Student: The target is a putative FAD-dependent pyridine nucleotide-disulphide oxidoreductase from Novosphingobium, possibly just one domain.

Target sequence: MIPCDAVIVGVGIVPATSLARDAGIGVNNGIIVDRRCQTSNPAVFAAGDVAEQDGFFGGRFRQETYQNAADQAQAAALAMLGQEVSYCKPMWYWSDQFDLNIQFCGQIPVDAEVAIRGEMDSNAFVAFFLAGQAIEGVLTVNRAPDMGVGKRLVERRARASAASLADAGVSLRDLLKQAS

Starting minibinder: GEEEEEEEAIKEAWKLAKKIKKKAKKLGKKVKIKLLDVSGDSPEDRKYFIDTVKKKEEERKKLKKKGKKDPKNELEIVLAIDAKEGSFMAVVN

Folding the sequences together gives this model.
């Protein structure tokens, strides 16, 4: 059982999108921003739950997570200061349920192949979600240290077989180094 | 609940403002940052934001008309925060 509460936060119609619209700023499924967090008005930047951005896996997407709000805000700050920035990251969030620390990064592709590293019954495992051999999602349950490497595998669009990912004898860090 | 989320968003906004100022100082830039909480139903705050966008747009046009480059080392930023959405908009010269 994998808890997910990100959907709950994103359901409401936001007054901030109506405010942006009233200010003549382009909106759709959120305030439209580019990878510099810049809106249709060059003087205005937007970040966080309200922003509709390029999805890491294509298309347009709204990320309603604390991590996106924080990371996208940092990107916006750099862009406002004239620094070179291109923000496009997979979703990453976490939840603590009883004694479980649960983290997820990426997406679960249609017809995903799943690789389980560790034992699901032990409340301590990693699950990888594959599109073919492309690592598109990683779930950690009481394996927070593995999320660091797991996120990088997703961000680098790493490829690996389900067998390799499931084999505890295969170092995830080595798989990351082989990703190119 | 909702009140605790608003306090956290405001704290995060001040942390962001501090980081912007710190980065700006490293780049030899001066910034003024004003925080505006737009998460309420205040018509006054909504009007202020809209007027600020128009004002900054006009200032940007005047700088271009005079042939001056946008002075990246002197920035005024209105950081409008929507705590209910965990988001912000920033209006910059």
């Amino acid at each position: 059982m994998i808890p997910c509460d990100a959907v709950i936060v994103g359901v409401g119609i936001v007054p901030a999108t109506s405010l942006a619209r009233d200010a003549g700023i382009g909106v759709n499924n959120g305030i439209i921003v580019d990878r510099r967090c810049q809106t249709s008005n060059p003087a205005v930047f937007a970040a966080g739950d309200v922003a509709e951005q390029d999805g890491f896996f294509g298309g347009r997407f709204r990320q309603e997570t604390y991590q996106n709000a924080a990371d996208q805000a940092q990107a916006a700050a750099l862009a406002m200061l004239g620094q070179e920035v291109s923000y496009c990251k997979p979703m990453w969030y976490w939840s603590d349920q009883f004694d479980l620390n649960i983290q997820f990064c990426g997406q679960i592709p249609v017809d995903a192949e799943v690789a389980i590293r560790g034992e699901m019954d032990s409340n301590a495992f990693v699950a990888f979600f594959l599109a073919g051999q492309a690592i598109e999602g990683v779930l950690t349950v009481n394996r927070a240290p593995d999320m660091g490497v797991g996120k990088r595998l997703v961000e680098r669009r790493a490829r690996a077989s389900a067998a390799s990912l499931a084999d505890a004898g295969v170092s995830l860090r080595d798989l990351l180094k082989q990703a190119s | 609940g909702e009140e605790e989320e608003e306090e956290e968003a405001i704290k995060e906004a001040w942390k962001l403002a501090k980081k912007i100022k710190k980065k700006a100082k490293k780049l030899g830039k001066k910034v003024k940052i004003k925080l505006l909480d737009v998460s309420g139903d205040s018509p006054e705050d909504r009007k202020y934001f809209i007027d600020t966008v128009k004002k900054k747009e006009e200032e940007r046009k005047k700088l271009k008309k005079k042939g001056k480059k946008d002075p990246k080392n002197e920035l005024e930023i209105v950081l409008a925060i929507d705590a209910k959405e965990g988001s912000f908009m920033a209006v910059v010269n």

All structures and changes in binding here come from computation rather than measurement. What happens in the first trial, with binder swaps V38L and F49E?

Tutor: The pair is expected to reduce affinity sharply, and no reliable pose emerges. Originally, loop residue V38 rests on target L19, while F49, in the binder's second helix, covers target L19 and A23. A charged glutamate probably suits that nonpolar patch poorly, though leucine may share the blame. The starting design remains the parent sequence, the best so far and the reference for each trial.

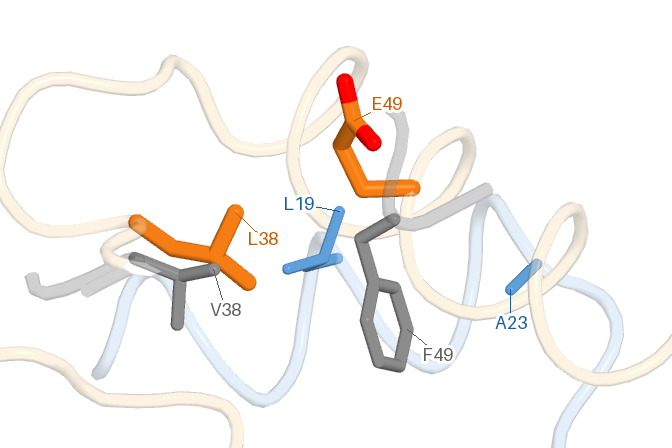
V38L and F49E overlaid on the earlier pose near target L19 and A23, with old side chains gray, new ones orange and target residues blue. Each close-up shows one of several predicted models, with close polar atoms joined by dashes; the text follows the consensus of the predictions, so the two can differ.

Student: What about F49L alone?

Tutor: It is inferior by the score and is dropped. Leucine keeps target L19 but misses A23, and binder M89 loses target A20 and I31, although some contacts form elsewhere. Being hydrophobic seems insufficient here: the broad ring may fill the space better.

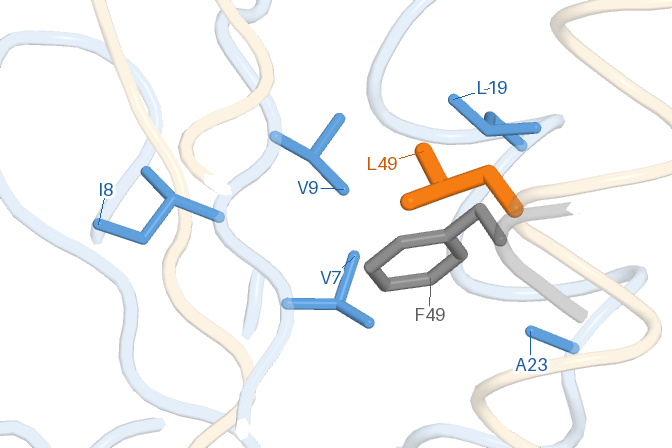
F49L near target L19 and A23.

Student: How do S39T and E85S fare together?

Tutor: They are expected to enhance affinity, and both enter the parent sequence. Binder loop position 39 has no stable target contact before or after. In another loop, E85 grazes target V14 and D49, while serine grazes only D49. Removing a negative charge near that aspartate may ease repulsion, but the pose also shifts, and neither swap is tested alone.

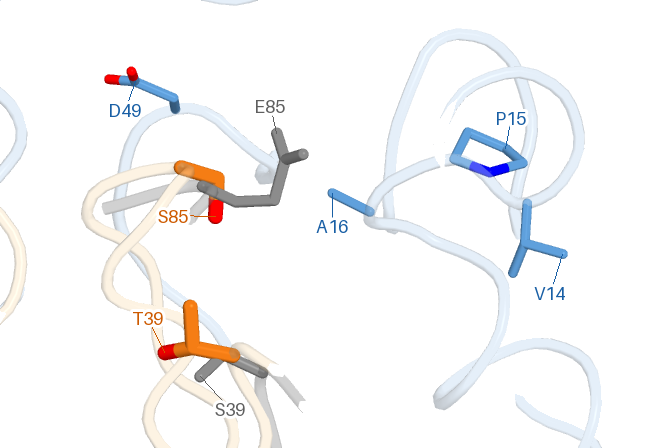
E85S and S39T, with target V14, P15, A16 and D49.

Student: And R46V with S87D?

Tutor: This variant is far inferior by the score, with no dependable pose, so it is discarded. In the parent sequence, R46 on the second helix hydrogen-bonds to target S18, lies against L19 and forms a salt bridge with D22. Binder S87, on the third strand, hydrogen-bonds to the backbone of target D49 and V50. Valine cannot make arginine's polar contacts, and aspartate brings negative charge near target D49. Either could be responsible.

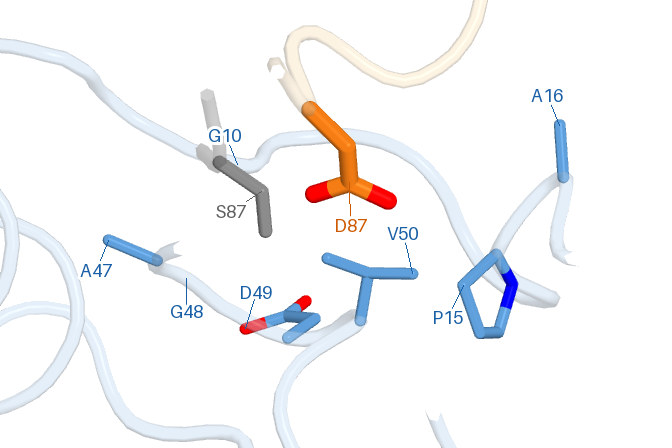
S87D near target A47, G48, D49 and V50.

Student: What does G1S do?

Tutor: The score is essentially unchanged, and the parent sequence stays. Neither residue at the binder's N-terminus holds a contact with the target. Binder S87 picks up target G48, with no evident benefit.

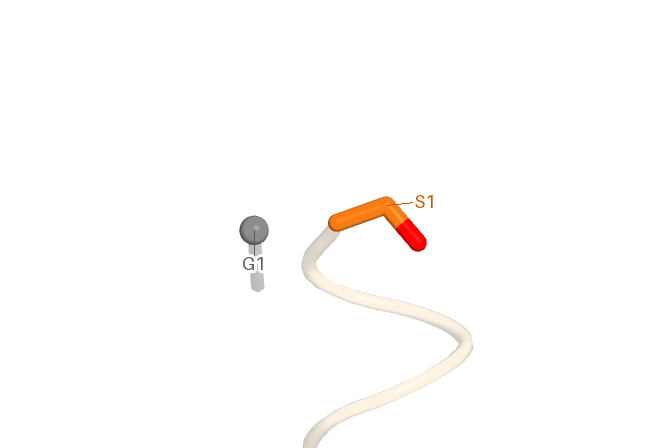
G1S, with no target residue close enough to draw.

Student: What about R46F?

Tutor: A large reduction in affinity is expected, and the swap is rejected. Again the pose cannot be placed with confidence. Phenylalanine could in principle cover target L19, but it offers neither the hydrogen bond to S18 nor the charge to pair with D22. This single swap suggests that arginine's polar end matters, which also fits the valine result.

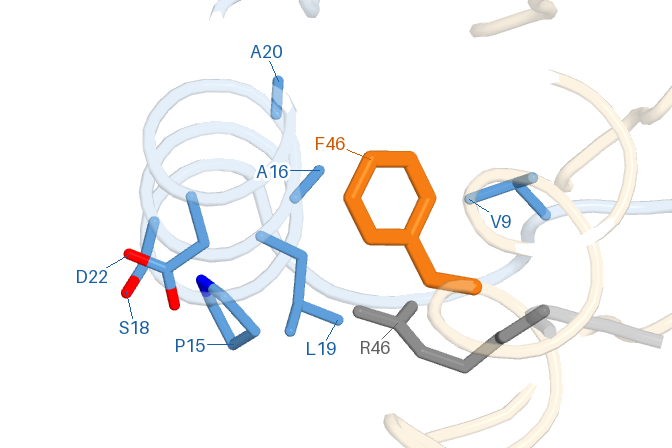
R46F near target S18, L19 and D22.

Student: How does the trial of F88I and V91L turn out?

Tutor: It is inferior by the score, so neither is kept. Both sit on the binder's third strand. F88 pairs backbones with target A47 and packs against A47, A73, A76 and M80, whereas isoleucine only brushes A46 and A47. L91 retains target A43 but loses V44, and binder S87 loses its hydrogen bonds to the target backbone. The small alanines probably leave room that a ring fills well, though the two swaps' effects cannot be separated.

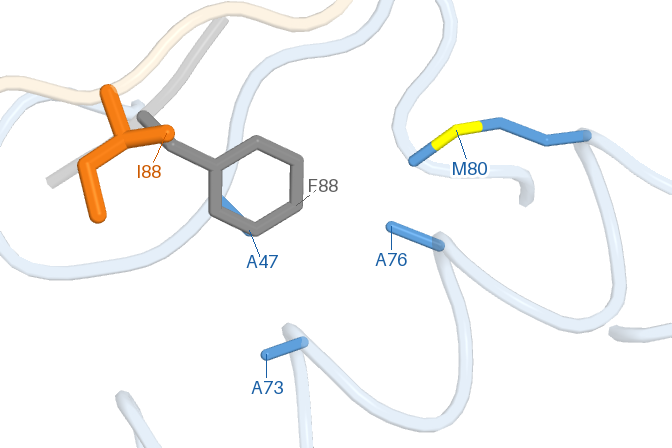
F88I with target A47, A73, A76 and M80.

Student: And G86N?

Tutor: Affinity is expected to rise, and N86 joins the parent sequence. At the start of the third strand, glycine lightly touches target G48, D49 and A69, and asparagine adds glancing contacts with A47 and Y66. Binder S85 gains a backbone hydrogen bond with target D49, while binder S87 and L75 gain packing on target G48 and L81, respectively. Asparagine is less flexible than glycine, so it may steady this stretch against the target.

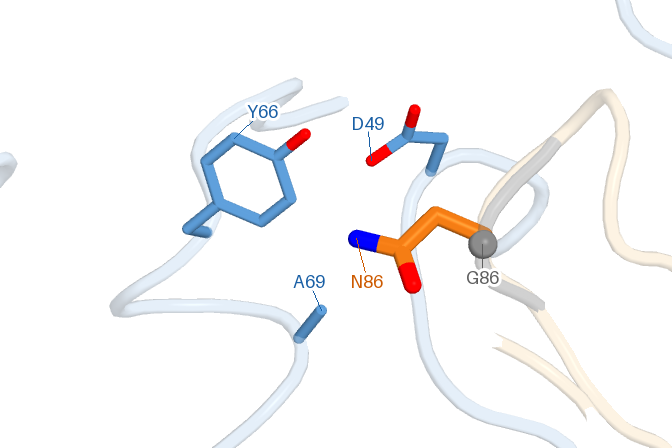
G86N near target D49, Y66 and A69.

Student: What comes of E57R with S85A?

Tutor: The combination is expected to reduce affinity and is set aside. Position 57, on the second helix, only skims target N41 with either side chain. Position 85 loses its backbone hydrogen bond with target D49, and S87 loses target G48, but binder N86 forms new hydrogen bonds with D49. These traded contacts don't clearly explain the decline.

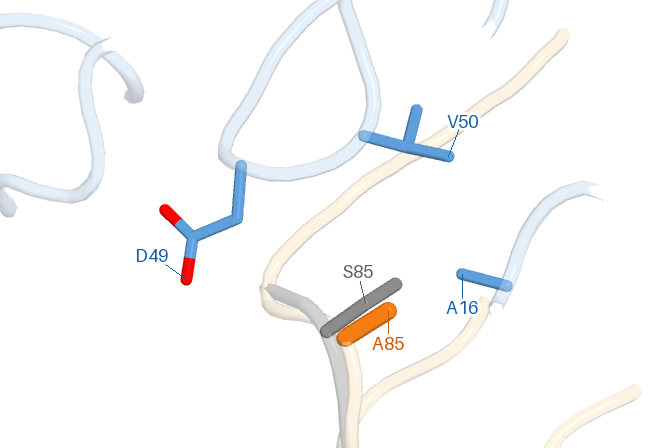
S85A near target A16, D49 and V50.

Student: What about V31R and I50Y?

Tutor: By the score they are greatly inferior, and both are dropped. V31, on the binder's first strand, grazes target L81, while arginine finds no lasting partner. On the second helix, I50 packs against target L19, D22 and A23, but tyrosine loses L19. The pose moves, and binder V38 also loses L19. Tyrosine may be too bulky here, though arginine could also disturb the binder's fold.

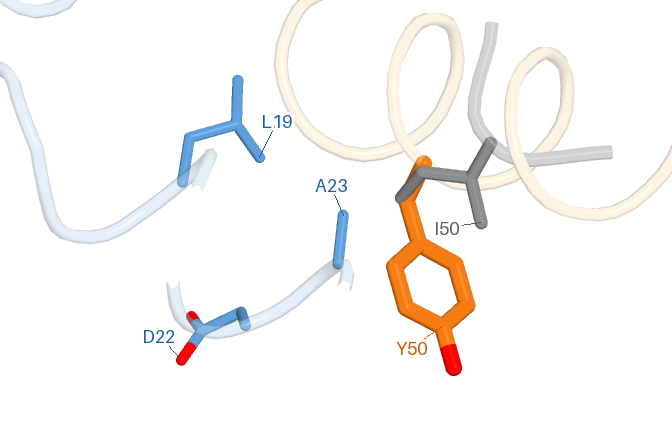
I50Y with target L19, D22 and A23.

Student: How do V38I and M89I do?

Tutor: They are superior by the score and are carried forward. In its loop, I38 keeps target L19 and adds A16. On the third strand, I89 keeps target A20 and trades L19 and I31 for V44 and A46. Binder R46 gains a hydrogen bond to the backbone of target P15 and regains its salt bridge with D22. Isoleucine's branched side chain favors strands, which may help at 89, but the credit belongs to the pair.

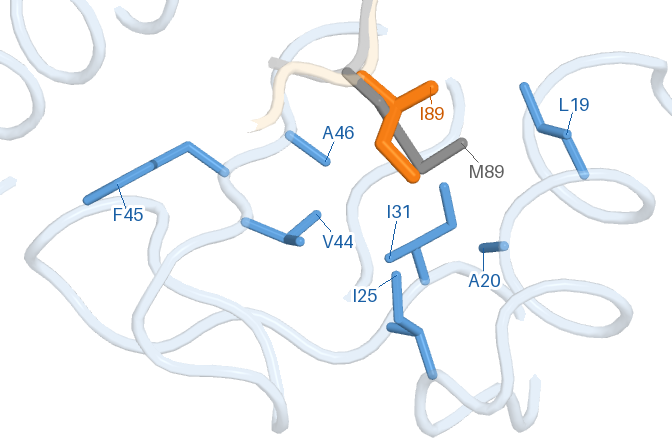
M89I among target L19, A20, I31, V44 and A46.

Student: And A24I?

Tutor: This swap is expected to reduce affinity, so alanine stays. Both residues, on the binder's first helix, touch target L81. With isoleucine, binder L75 gains that leucine but binder I20 loses it. The added bulk may crowd out a useful neighbor.

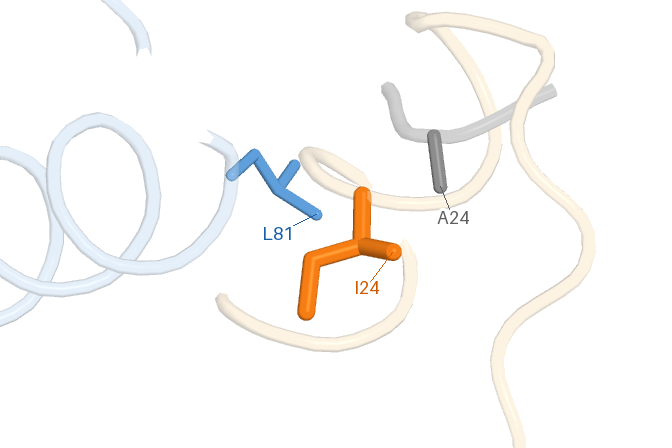
A24I beside target L81.

Student: What happens with K19Q and N86R?

Tutor: The score is about level, and the parent sequence stands. On the first helix, Q19 turns lysine's slight touch on target Q74 into a hydrogen bond. R86 replaces asparagine's light contacts with a salt bridge to target D49 and a hydrogen bond to the backbone of E64. Polar contacts carry a cost in displaced water and lost mobility, which may offset their gain.

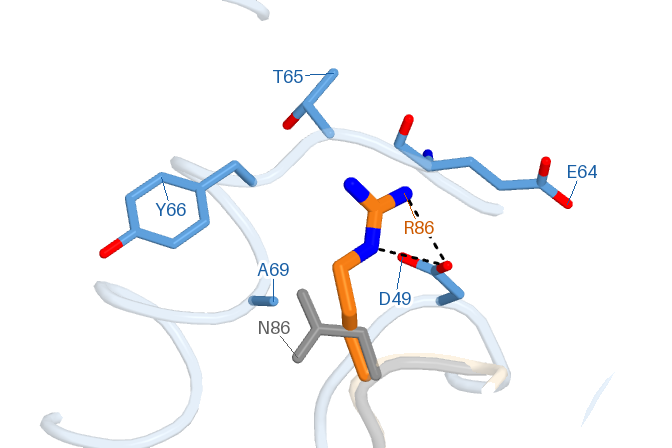
N86R near target D49, E64, Y66 and A69.

Student: What about K23L with L27M?

Tutor: Expected affinity hardly moves, and neither is adopted. Both lie on the binder's first helix. L23 keeps lysine's contact with target L78 and adds L81, while M27 touches target L81 and Q83 just as leucine does. Lysine's hydrocarbon stem may already provide enough packing.

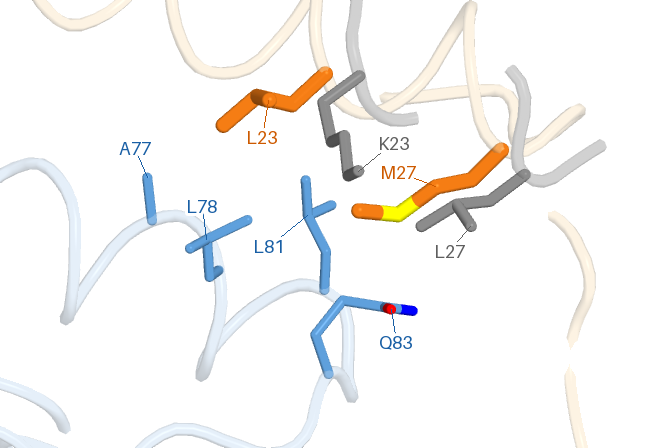
K23L and L27M with target A77, L78, L81 and Q83.

Student: And I38V with I50M?

Tutor: They are comparable by the score, leaving the parent sequence unchanged. V38 only brushes target P15 and L19, where isoleucine packs on A16 and L19. M50 preserves the contacts with target L19, D22 and A23, and other contacts come and go. Flexible methionine may fit where tyrosine does not, although each is tested alongside another swap.

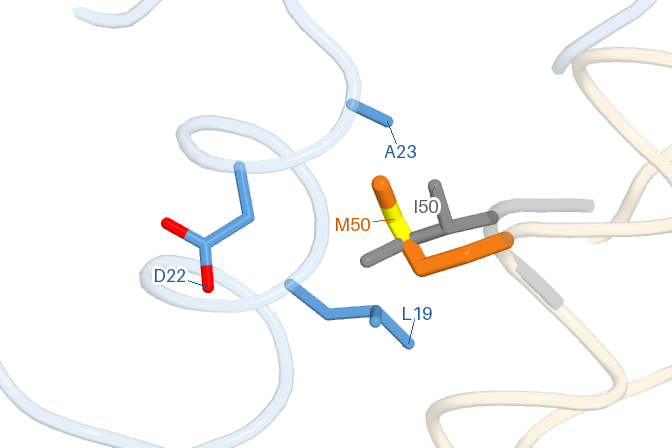
I50M with target L19, D22 and A23.

Student: Which design is best overall?

Tutor: The one carrying V38I, S39T, E85S, G86N and M89I. It is far superior to the start by the score, and its interface is predicted with confidence.

Final sequence: GEEEEEEEAIKEAWKLAKKIKKKAKKLGKKVKIKLLDITGDSPEDRKYFIDTVKKKEEERKKLKKKGKKDPKNELEIVLAIDAKSNSFIAVVN

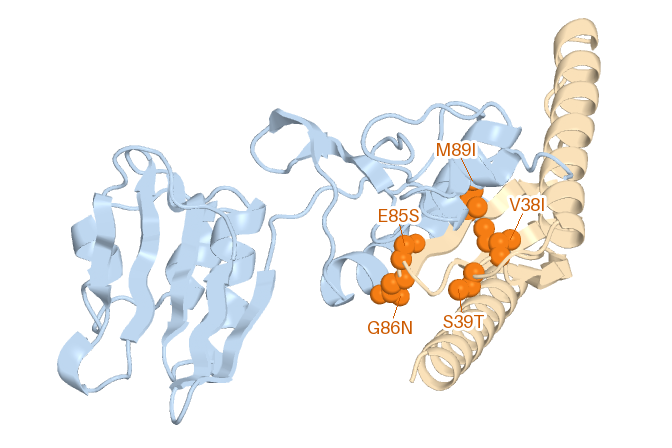
The final complex, with the target pale blue, the binder pale orange and side chains that differ from the start shown as orange spheres.

Student: What does this target want from a binder?

Tutor: The predictions favor a strand that pairs with the target's backbone, flanked by well-fitted hydrophobic side chains. Binder F88, A90 and V92 hydrogen-bond to target A47, F45 and A43, with the ring of F88 reaching A73, A76 and M80, and I89 and V91 adding nonpolar packing. Near target D49, the favored binder residues are small and polar: S85, N86 and S87.

Around target L19, the predictions favor arginine at binder position 46 to meet target S18 and D22, phenylalanine at 49, and medium-sized hydrophobic residues at 38 and 50. Around target L81, they favor a small residue at binder position 24, with I20 and L27 packing alongside.

The clearest things to avoid are a hydrophobic replacement for R46, leucine at 49 and extra bulk at 24. Paired swaps also caution against acidic residues at 49, 85 or 87, tyrosine at 50 and losing the ring at 88. Extra hydrogen bonds or salt bridges do not by themselves ensure better predicted affinity.